# Fitting a nanobody to ribosomal protein uL24

How does a binder grip a surface where small side chains and patches of valine sit among lysines and acidic residues? It has to bury the greasy parts without stranding a charge. That is the problem at this site on large ribosomal subunit protein uL24 from Ureaplasma parvum serovar 3. Every structure and binding outcome here is computed, not measured.

The target sequence: MNRIKKGDTVVVISGKNKNKSGVVIQVNPKEQTALVEGVNKIKRHQKKDQTHEQSGIIEKEAPIRLCKLALVDPKGKDKGKATKVKYLLKDNKKVRVARKSGSELDVNKK

The starting nanobody: EVQLVESGGGVVQPGGSLRLSCVASRIILSLDNMAWYRQTPGNQRDWLATIAIGDLTFYADSVKGRFTVSRDNAKNTVYLQMNSLRPEDTALYYCRDLLDDYWGQGTLVTVSS

Numbering is sequential along each chain, with no antibody scheme. Mutations are always in the nanobody, and each mutant is compared with the parent sequence, the best design so far.

1. Would Leu56Glu with Arg96Lys bind better or worse than the parent sequence? Leu56, in CDR2, rests against target Lys79 and Gly80, while the nanobody's Arg96 grazes target Glu37. Far worse, by prediction, with no reliable binding mode. Glutamate may be a poor substitute for leucine's nonpolar contact, though either mutation could be responsible.

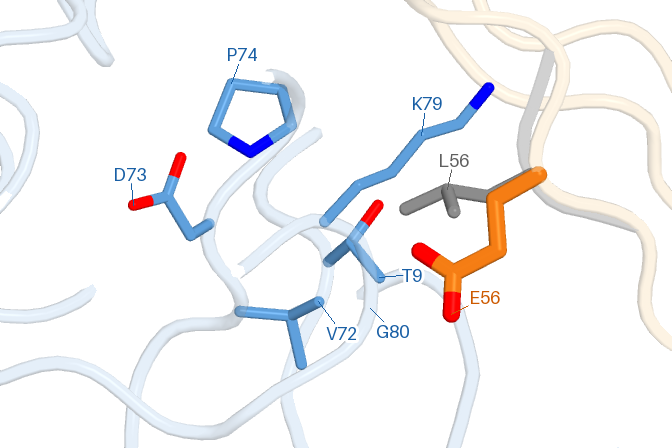
Leu56Glu overlaid on the parent's pose near target Lys79 and Gly80, with the old side chain gray, the new one orange and target residues blue. In every panel, a dashed line is a polar contact in that particular model; the discussion ignores those that don't recur across predictions.

2. How does a mutant with Leu98Phe and Asp100Tyr bind? In CDR3, Leu98 touches target Val23 and Asp100 forms a salt bridge with target Lys109. It is predicted to bind more tightly, and becomes the parent sequence. Phe98 covers both Val23 and Glu37 on the target, while Tyr100 only brushes Lys109 and Lys110. The ring's wider coverage may outweigh the lost salt bridge.

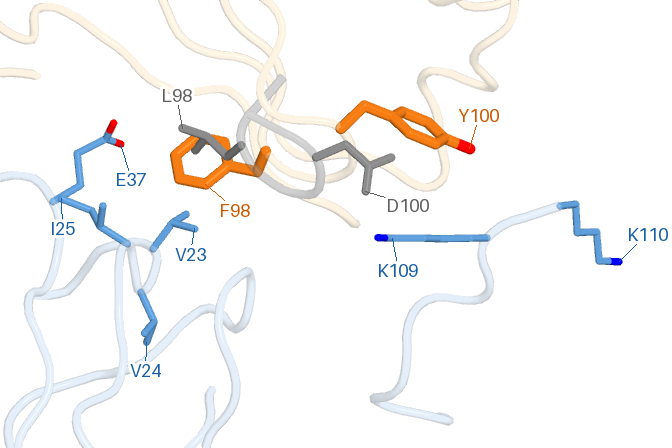
Leu98Phe and Asp100Tyr with target Val23, Glu37, Lys109 and Lys110.

3. Is Asp55Pro with Leu56Arg a favourable change? Asp55 skims target Lys79, and Leu56 now lies against target Thr9, Lys79 and Gly80. It is predicted to be strongly unfavourable, leaving no credible complex. Arginine may be repelled by Lys79, and proline may distort CDR2.

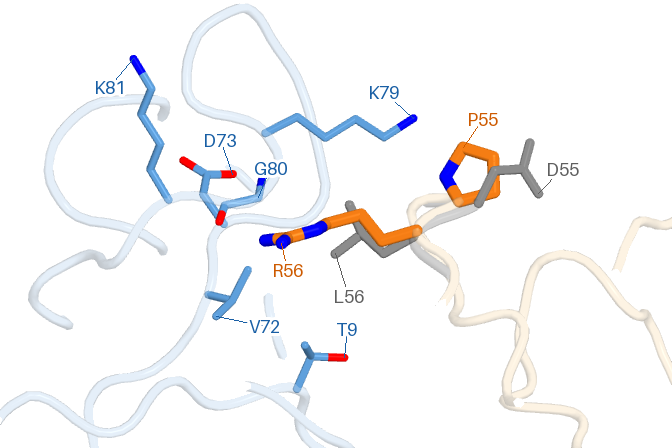
Asp55Pro and Leu56Arg overlaid on the parent's pose near target Thr9, Lys79 and Gly80.

4. Would Asn33Glu with Asp101Gln help or hurt? Asn33, in CDR1, hydrogen-bonds to the target's Gly7 backbone and touches its Val23, while Asp101, in CDR3, pairs with target Lys6. The prediction is far worse, with no settled placement. Glutamate cannot donate asparagine's hydrogen bond, and glutamine cannot make a salt bridge, so both may cost something.

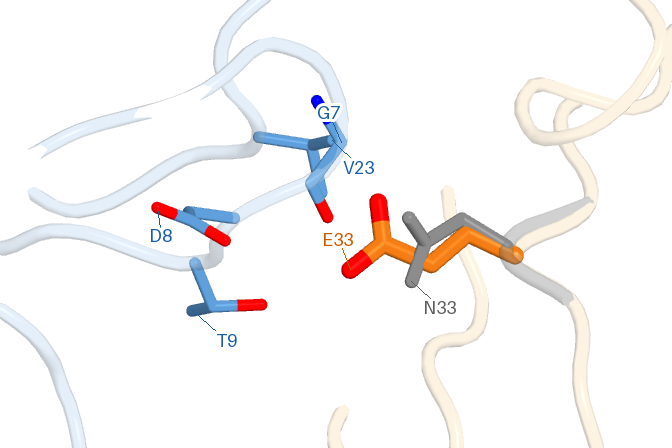
Asn33Glu overlaid on the parent's pose near target Gly7 and Val23.

5. What happens with Phe58Ile, Phe98Glu and Asp101Tyr? On the target, CDR2's Phe58 covers Thr9 and Ser21, Phe98 covers Val23 and Glu37, and Asp101 pairs with Lys6. Predicted binding is much weaker, and the docking is uncertain. Glu98 would bring a like charge to target Glu37, one plausible cause among three.

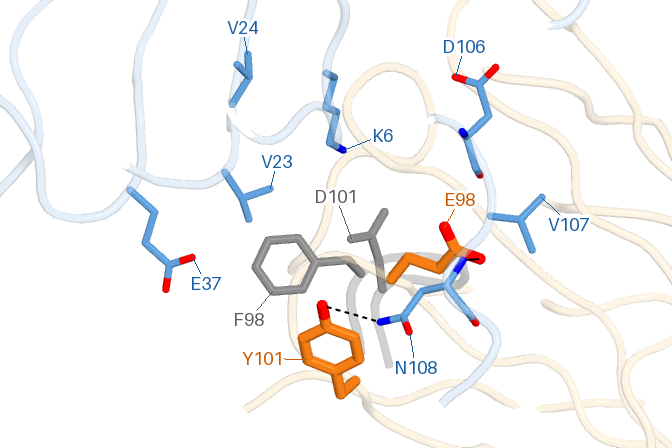
Phe98Glu and Asp101Tyr with target Lys6, Val23 and Glu37.

6. Are Gly54Glu, Phe98His and Asp101Gly favourable together? Gly54's backbone hydrogen-bonds to target Lys79, Phe98 sits on target Val23 and Glu37, and Asp101 holds target Lys6. No, they are predicted to be unfavourable. Glu54 gains a salt bridge to target Lys75 and His98 hydrogen-bonds to Glu37, but Gly101 releases Lys6, and Leu56 and Leu99 each lose a contact. The gains apparently fail to cover the losses.

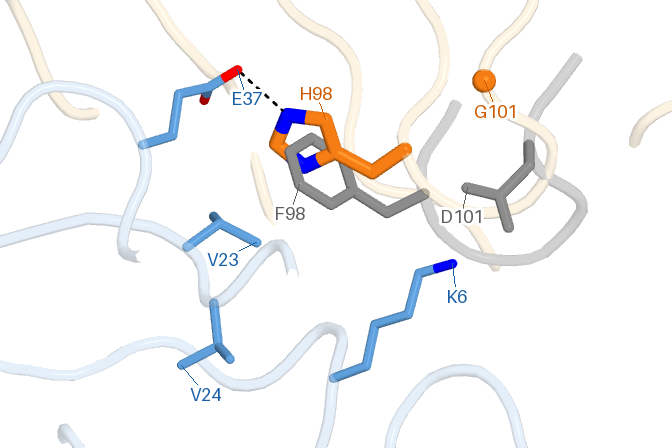
Phe98His and Asp101Gly with target Lys6, Val23 and Glu37.

7. Would Phe58Tyr with Tyr100Phe do better or worse? Phe58 lies on target Thr9 and Ser21, and Tyr100 brushes target Lys109 and Lys110. Far worse, according to the prediction, with no dependable pose. Only one hydroxyl is added and one removed, and the contacts do not explain so large a drop.

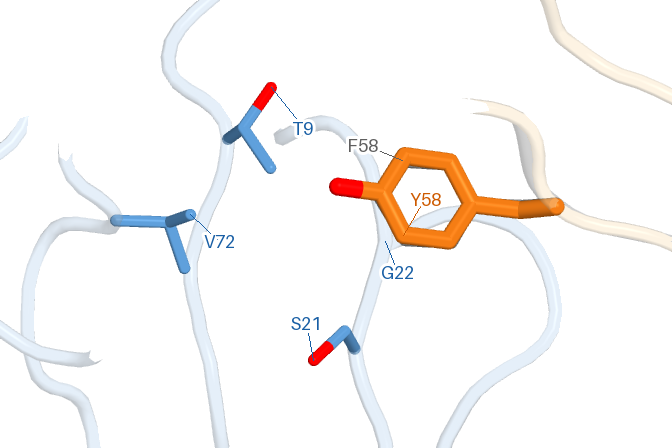
Phe58Tyr overlaid on the parent's pose near target Thr9, Ser21 and Gly22.

8. How does Phe58Ser with Asp101Gln compare? These replace the ring on target Thr9 and Ser21 and the charge facing target Lys6. The mutant is expected to bind far more weakly and finds no convincing position. Serine is probably too small to cover that patch, and the salt bridge goes too.

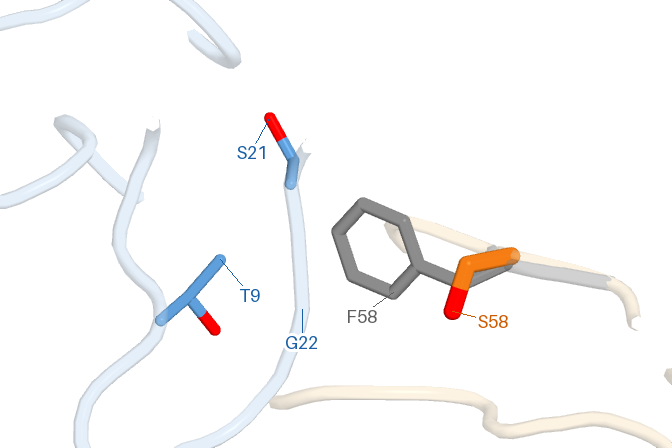
Phe58Ser overlaid on the parent's pose near target Thr9, Ser21 and Gly22.

9. Do Ala52Leu, Leu99Phe and Asp101Gln favour binding? Ala52 lightly touches target Thr9 and Val23, Leu99 leans on target Lys109, and Asp101 pairs with target Lys6. They are computed to be very unfavourable, with no trustworthy complex. Two larger side chains may crowd the interface, although the recurring Asp101Gln is also a suspect.

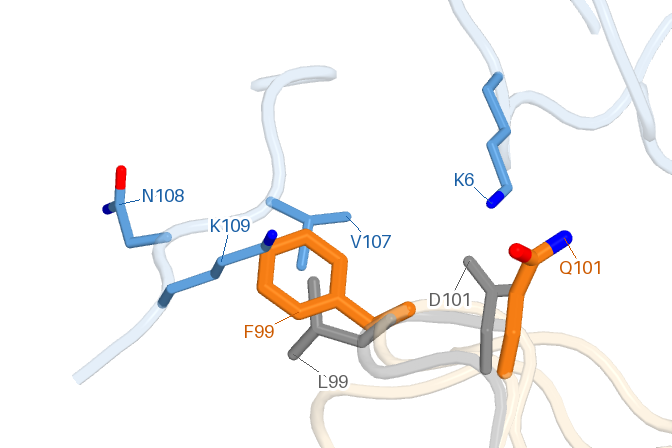
Leu99Phe and Asp101Gln overlaid on the parent's pose near target Lys6 and Lys109.

10. Would Leu31Phe with Asn33Asp be better or worse? Leu31 grazes target Val107 and Asn108, and Asn33 bonds to the backbone of target Gly7. Much worse, by prediction, with the placement unresolved. Aspartate keeps asparagine's shape but loses its hydrogen-bond donor, which may matter, as may the added bulk at 31.

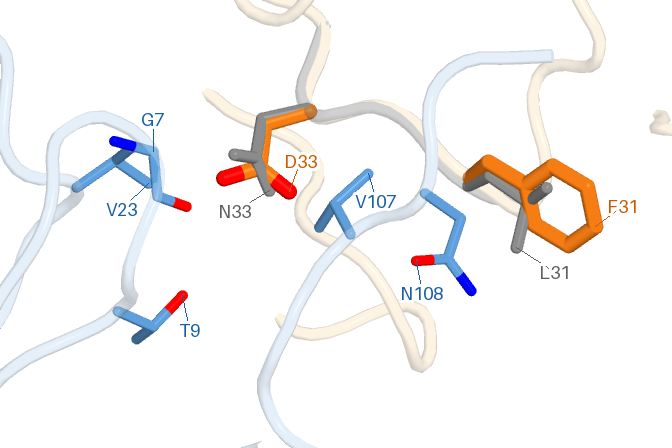
Leu31Phe and Asn33Asp overlaid on the parent's pose near target Gly7, Val23 and Val107.

11. How does a mutant with Leu99Asp, Tyr100Glu and Asp101Glu bind? The original residues meet target Lys109, Lys110 and Lys6. Modelled binding is far weaker, and no clear pose emerges. Acids look suited to lysines, but exposed charges pair weakly in water, and losing nonpolar contact may cost more.

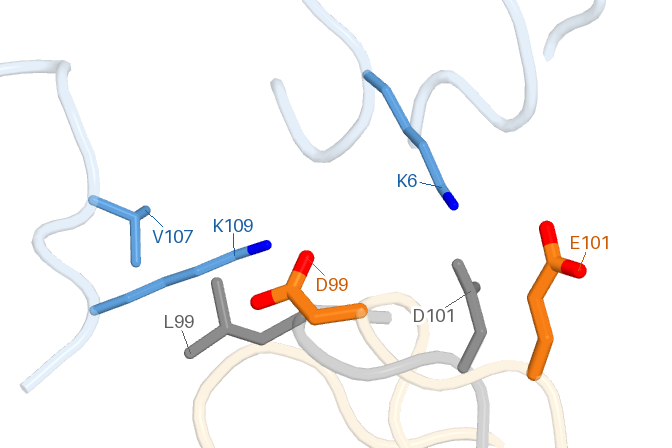
Leu99Asp and Asp101Glu overlaid on the parent's pose near target Lys6 and Lys109.

12. Is the combination of Ile53Leu, Asp55Val and Phe98Asn favourable? Ile53 skims target Pro74 and Val107, Asp55 skims target Lys79, and Phe98 covers target Val23 and Glu37. It is predicted to be neutral, so the parent sequence stays. Asn98 hydrogen-bonds to target Glu37, and Leu53 and Val55 settle on target Pro74. These gains may offset lost contacts, including Gly54's bond to target Lys79.

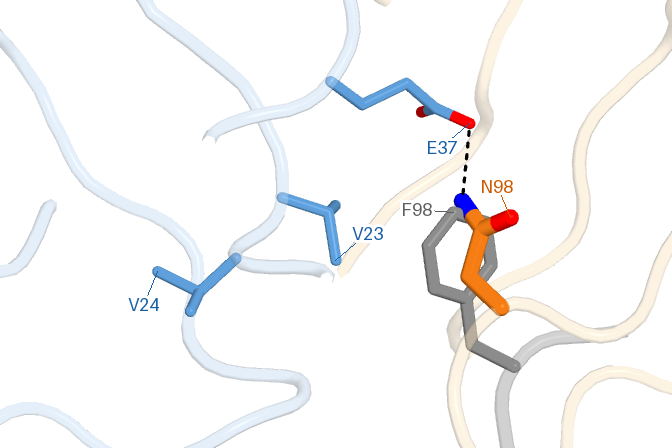
Phe98Asn with target Val23 and Glu37.

13. Would Asp55Glu with Phe58Gln help or hurt? Asp55 has little contact with target Lys79, while Phe58 rests on target Thr9 and Ser21. The computed result is far worse, with no reliable arrangement. Since Asp55Glu is conservative, the lost ring is the likelier cause.

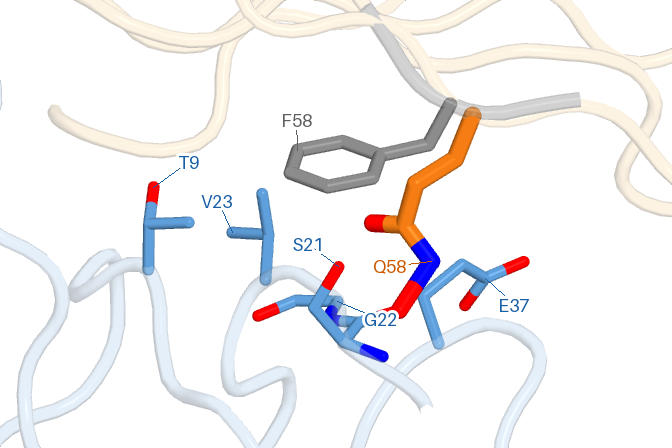
Phe58Gln with target Thr9, Ser21 and Gly22.

14. What do Leu56Val and Leu99Ile do to binding? Leu56 touches target Thr9, Lys79 and Gly80, and Leu99 touches target Lys109. Binding is predicted to be much weaker, without a well-defined complex. Both replacements branch close to the backbone, and the shorter valine may fall short of leucine's partners.

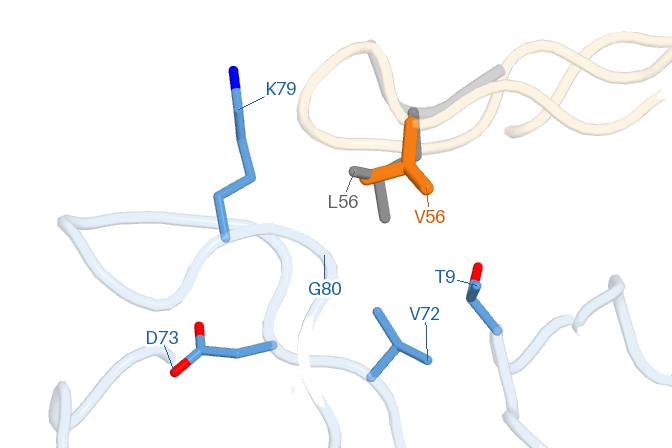
Leu56Val with target Thr9, Lys79 and Gly80.

15. Are Leu56Phe, Phe98Leu and Leu99Ile favourable? Leu56 and Leu99 start from those same contacts, and Phe98 from target Val23 and Glu37. The prediction is neutral, and the parent sequence is kept. Phe56 adds target Val72 and Pro74, Leu98 retains both partners, and Ile99 shifts to target Val107. Isoleucine is tolerated here, which points to Val56 as the previous mutant's problem.

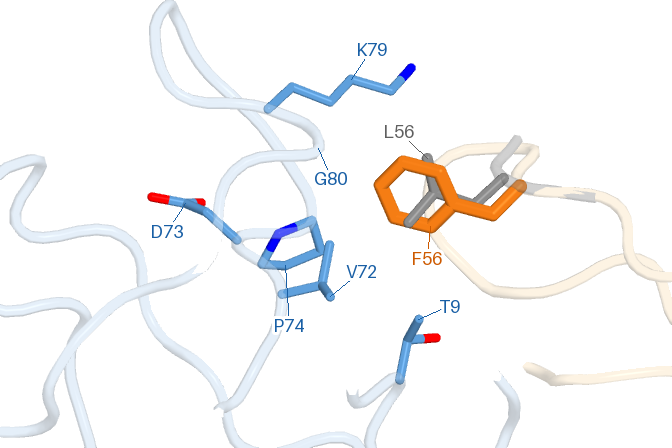
Leu56Phe with target Thr9, Val72, Pro74, Lys79 and Gly80.

16. Would Leu29Asp, Leu31Gly and Ile53Arg bind better or worse? Leu29 has no lasting target contact, Leu31 grazes target Val107 and Asn108, and Ile53 skims target Pro74 and Val107. Better, by prediction, and this becomes the parent sequence. Arg53 forms a salt bridge with target Asp8, hydrogen-bonds to the target's Gly7 backbone and lies against its Val107, despite the nearby positive charge of target Arg96. Phe98 also reaches target Ile25, and Tyr100 bonds to the backbone of target Lys110. Asp29 and Gly31 make only glancing contact, so arginine is the likeliest contributor, though it is not tested alone.

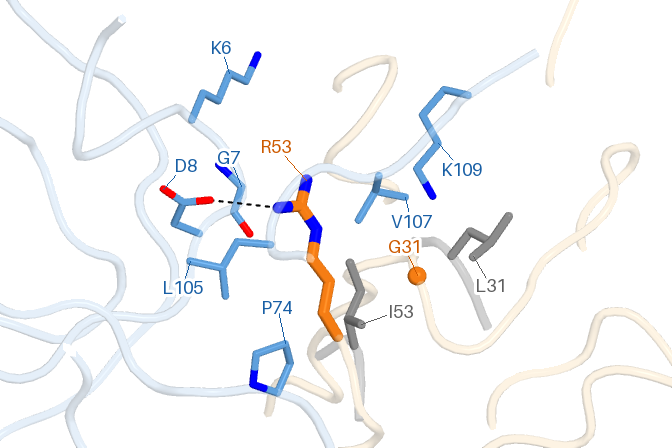
Ile53Arg and Leu31Gly with target Gly7, Asp8 and Val107.

17. How does a mutant with Thr50Lys, Arg53Asn and Phe98Val compare? Thr50 hydrogen-bonds to target Glu37, Arg53 engages target Gly7 and Asp8, and Phe98 spans target Val23, Ile25 and Glu37. It is expected to bind far more weakly, with no credible pose. Asparagine gives up the salt bridge, valine covers less surface, and lysine may be too long for threonine's place.

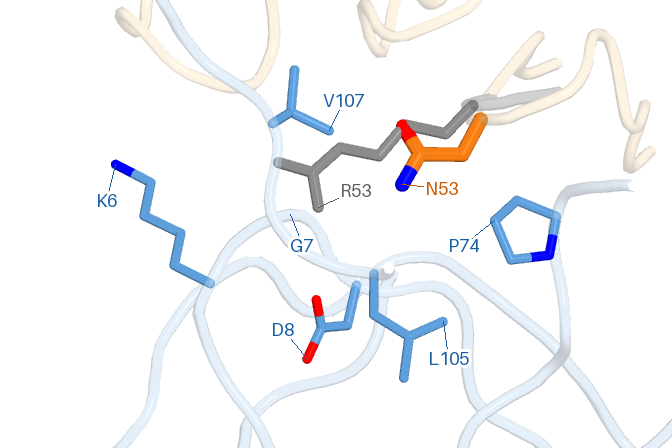
Arg53Asn overlaid on the parent's pose near target Gly7, Asp8 and Val107.

The best design is mutant 16, which carries Leu29Asp, Leu31Gly, Ile53Arg, Leu98Phe and Asp100Tyr. Its predicted binding is far better than the starting nanobody's, although confidence in the modelled interface is only moderate.

Its sequence: EVQLVESGGGVVQPGGSLRLSCVASRIIDSGDNMAWYRQTPGNQRDWLATIARGDLTFYADSVKGRFTVSRDNAKNTVYLQMNSLRPEDTALYYCRDFLYDYWGQGTLVTVSS

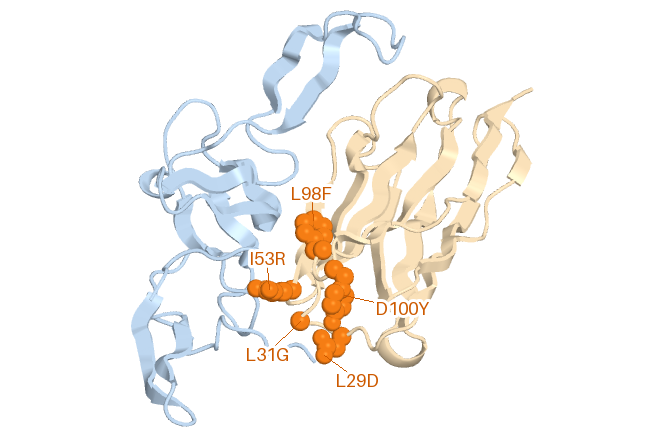
The final complex, with the target pale blue, the nanobody pale orange and the mutated side chains as orange spheres.

So what does this target want? Because the mutations come in groups, each preference is an inference. The predictions favor phenylalanine at nanobody position 58, over target Thr9 and Ser21, and leucine or phenylalanine at 56, beside target Lys79 and Gly80. Position 98 does best with phenylalanine across target Val23, Ile25 and Glu37, though leucine and asparagine appear in neutral mutants.

On the polar side, they favor Arg53 facing target Asp8 and Asn33 bonding to the backbone of target Gly7. The nanobody's Tyr37, Trp47 and Thr50 hydrogen-bond to target Glu37, while its Asp32 and Leu99 meet target Lys109. Asp101 also seems worth keeping, since every mutant replacing it fares worse, although its salt bridge is not evident in the final model.

The predictions argue against replacing Phe58, shortening or charging position 56, placing an acid at 33 or 98, and loading CDR3 with negative charge simply because lysines are near.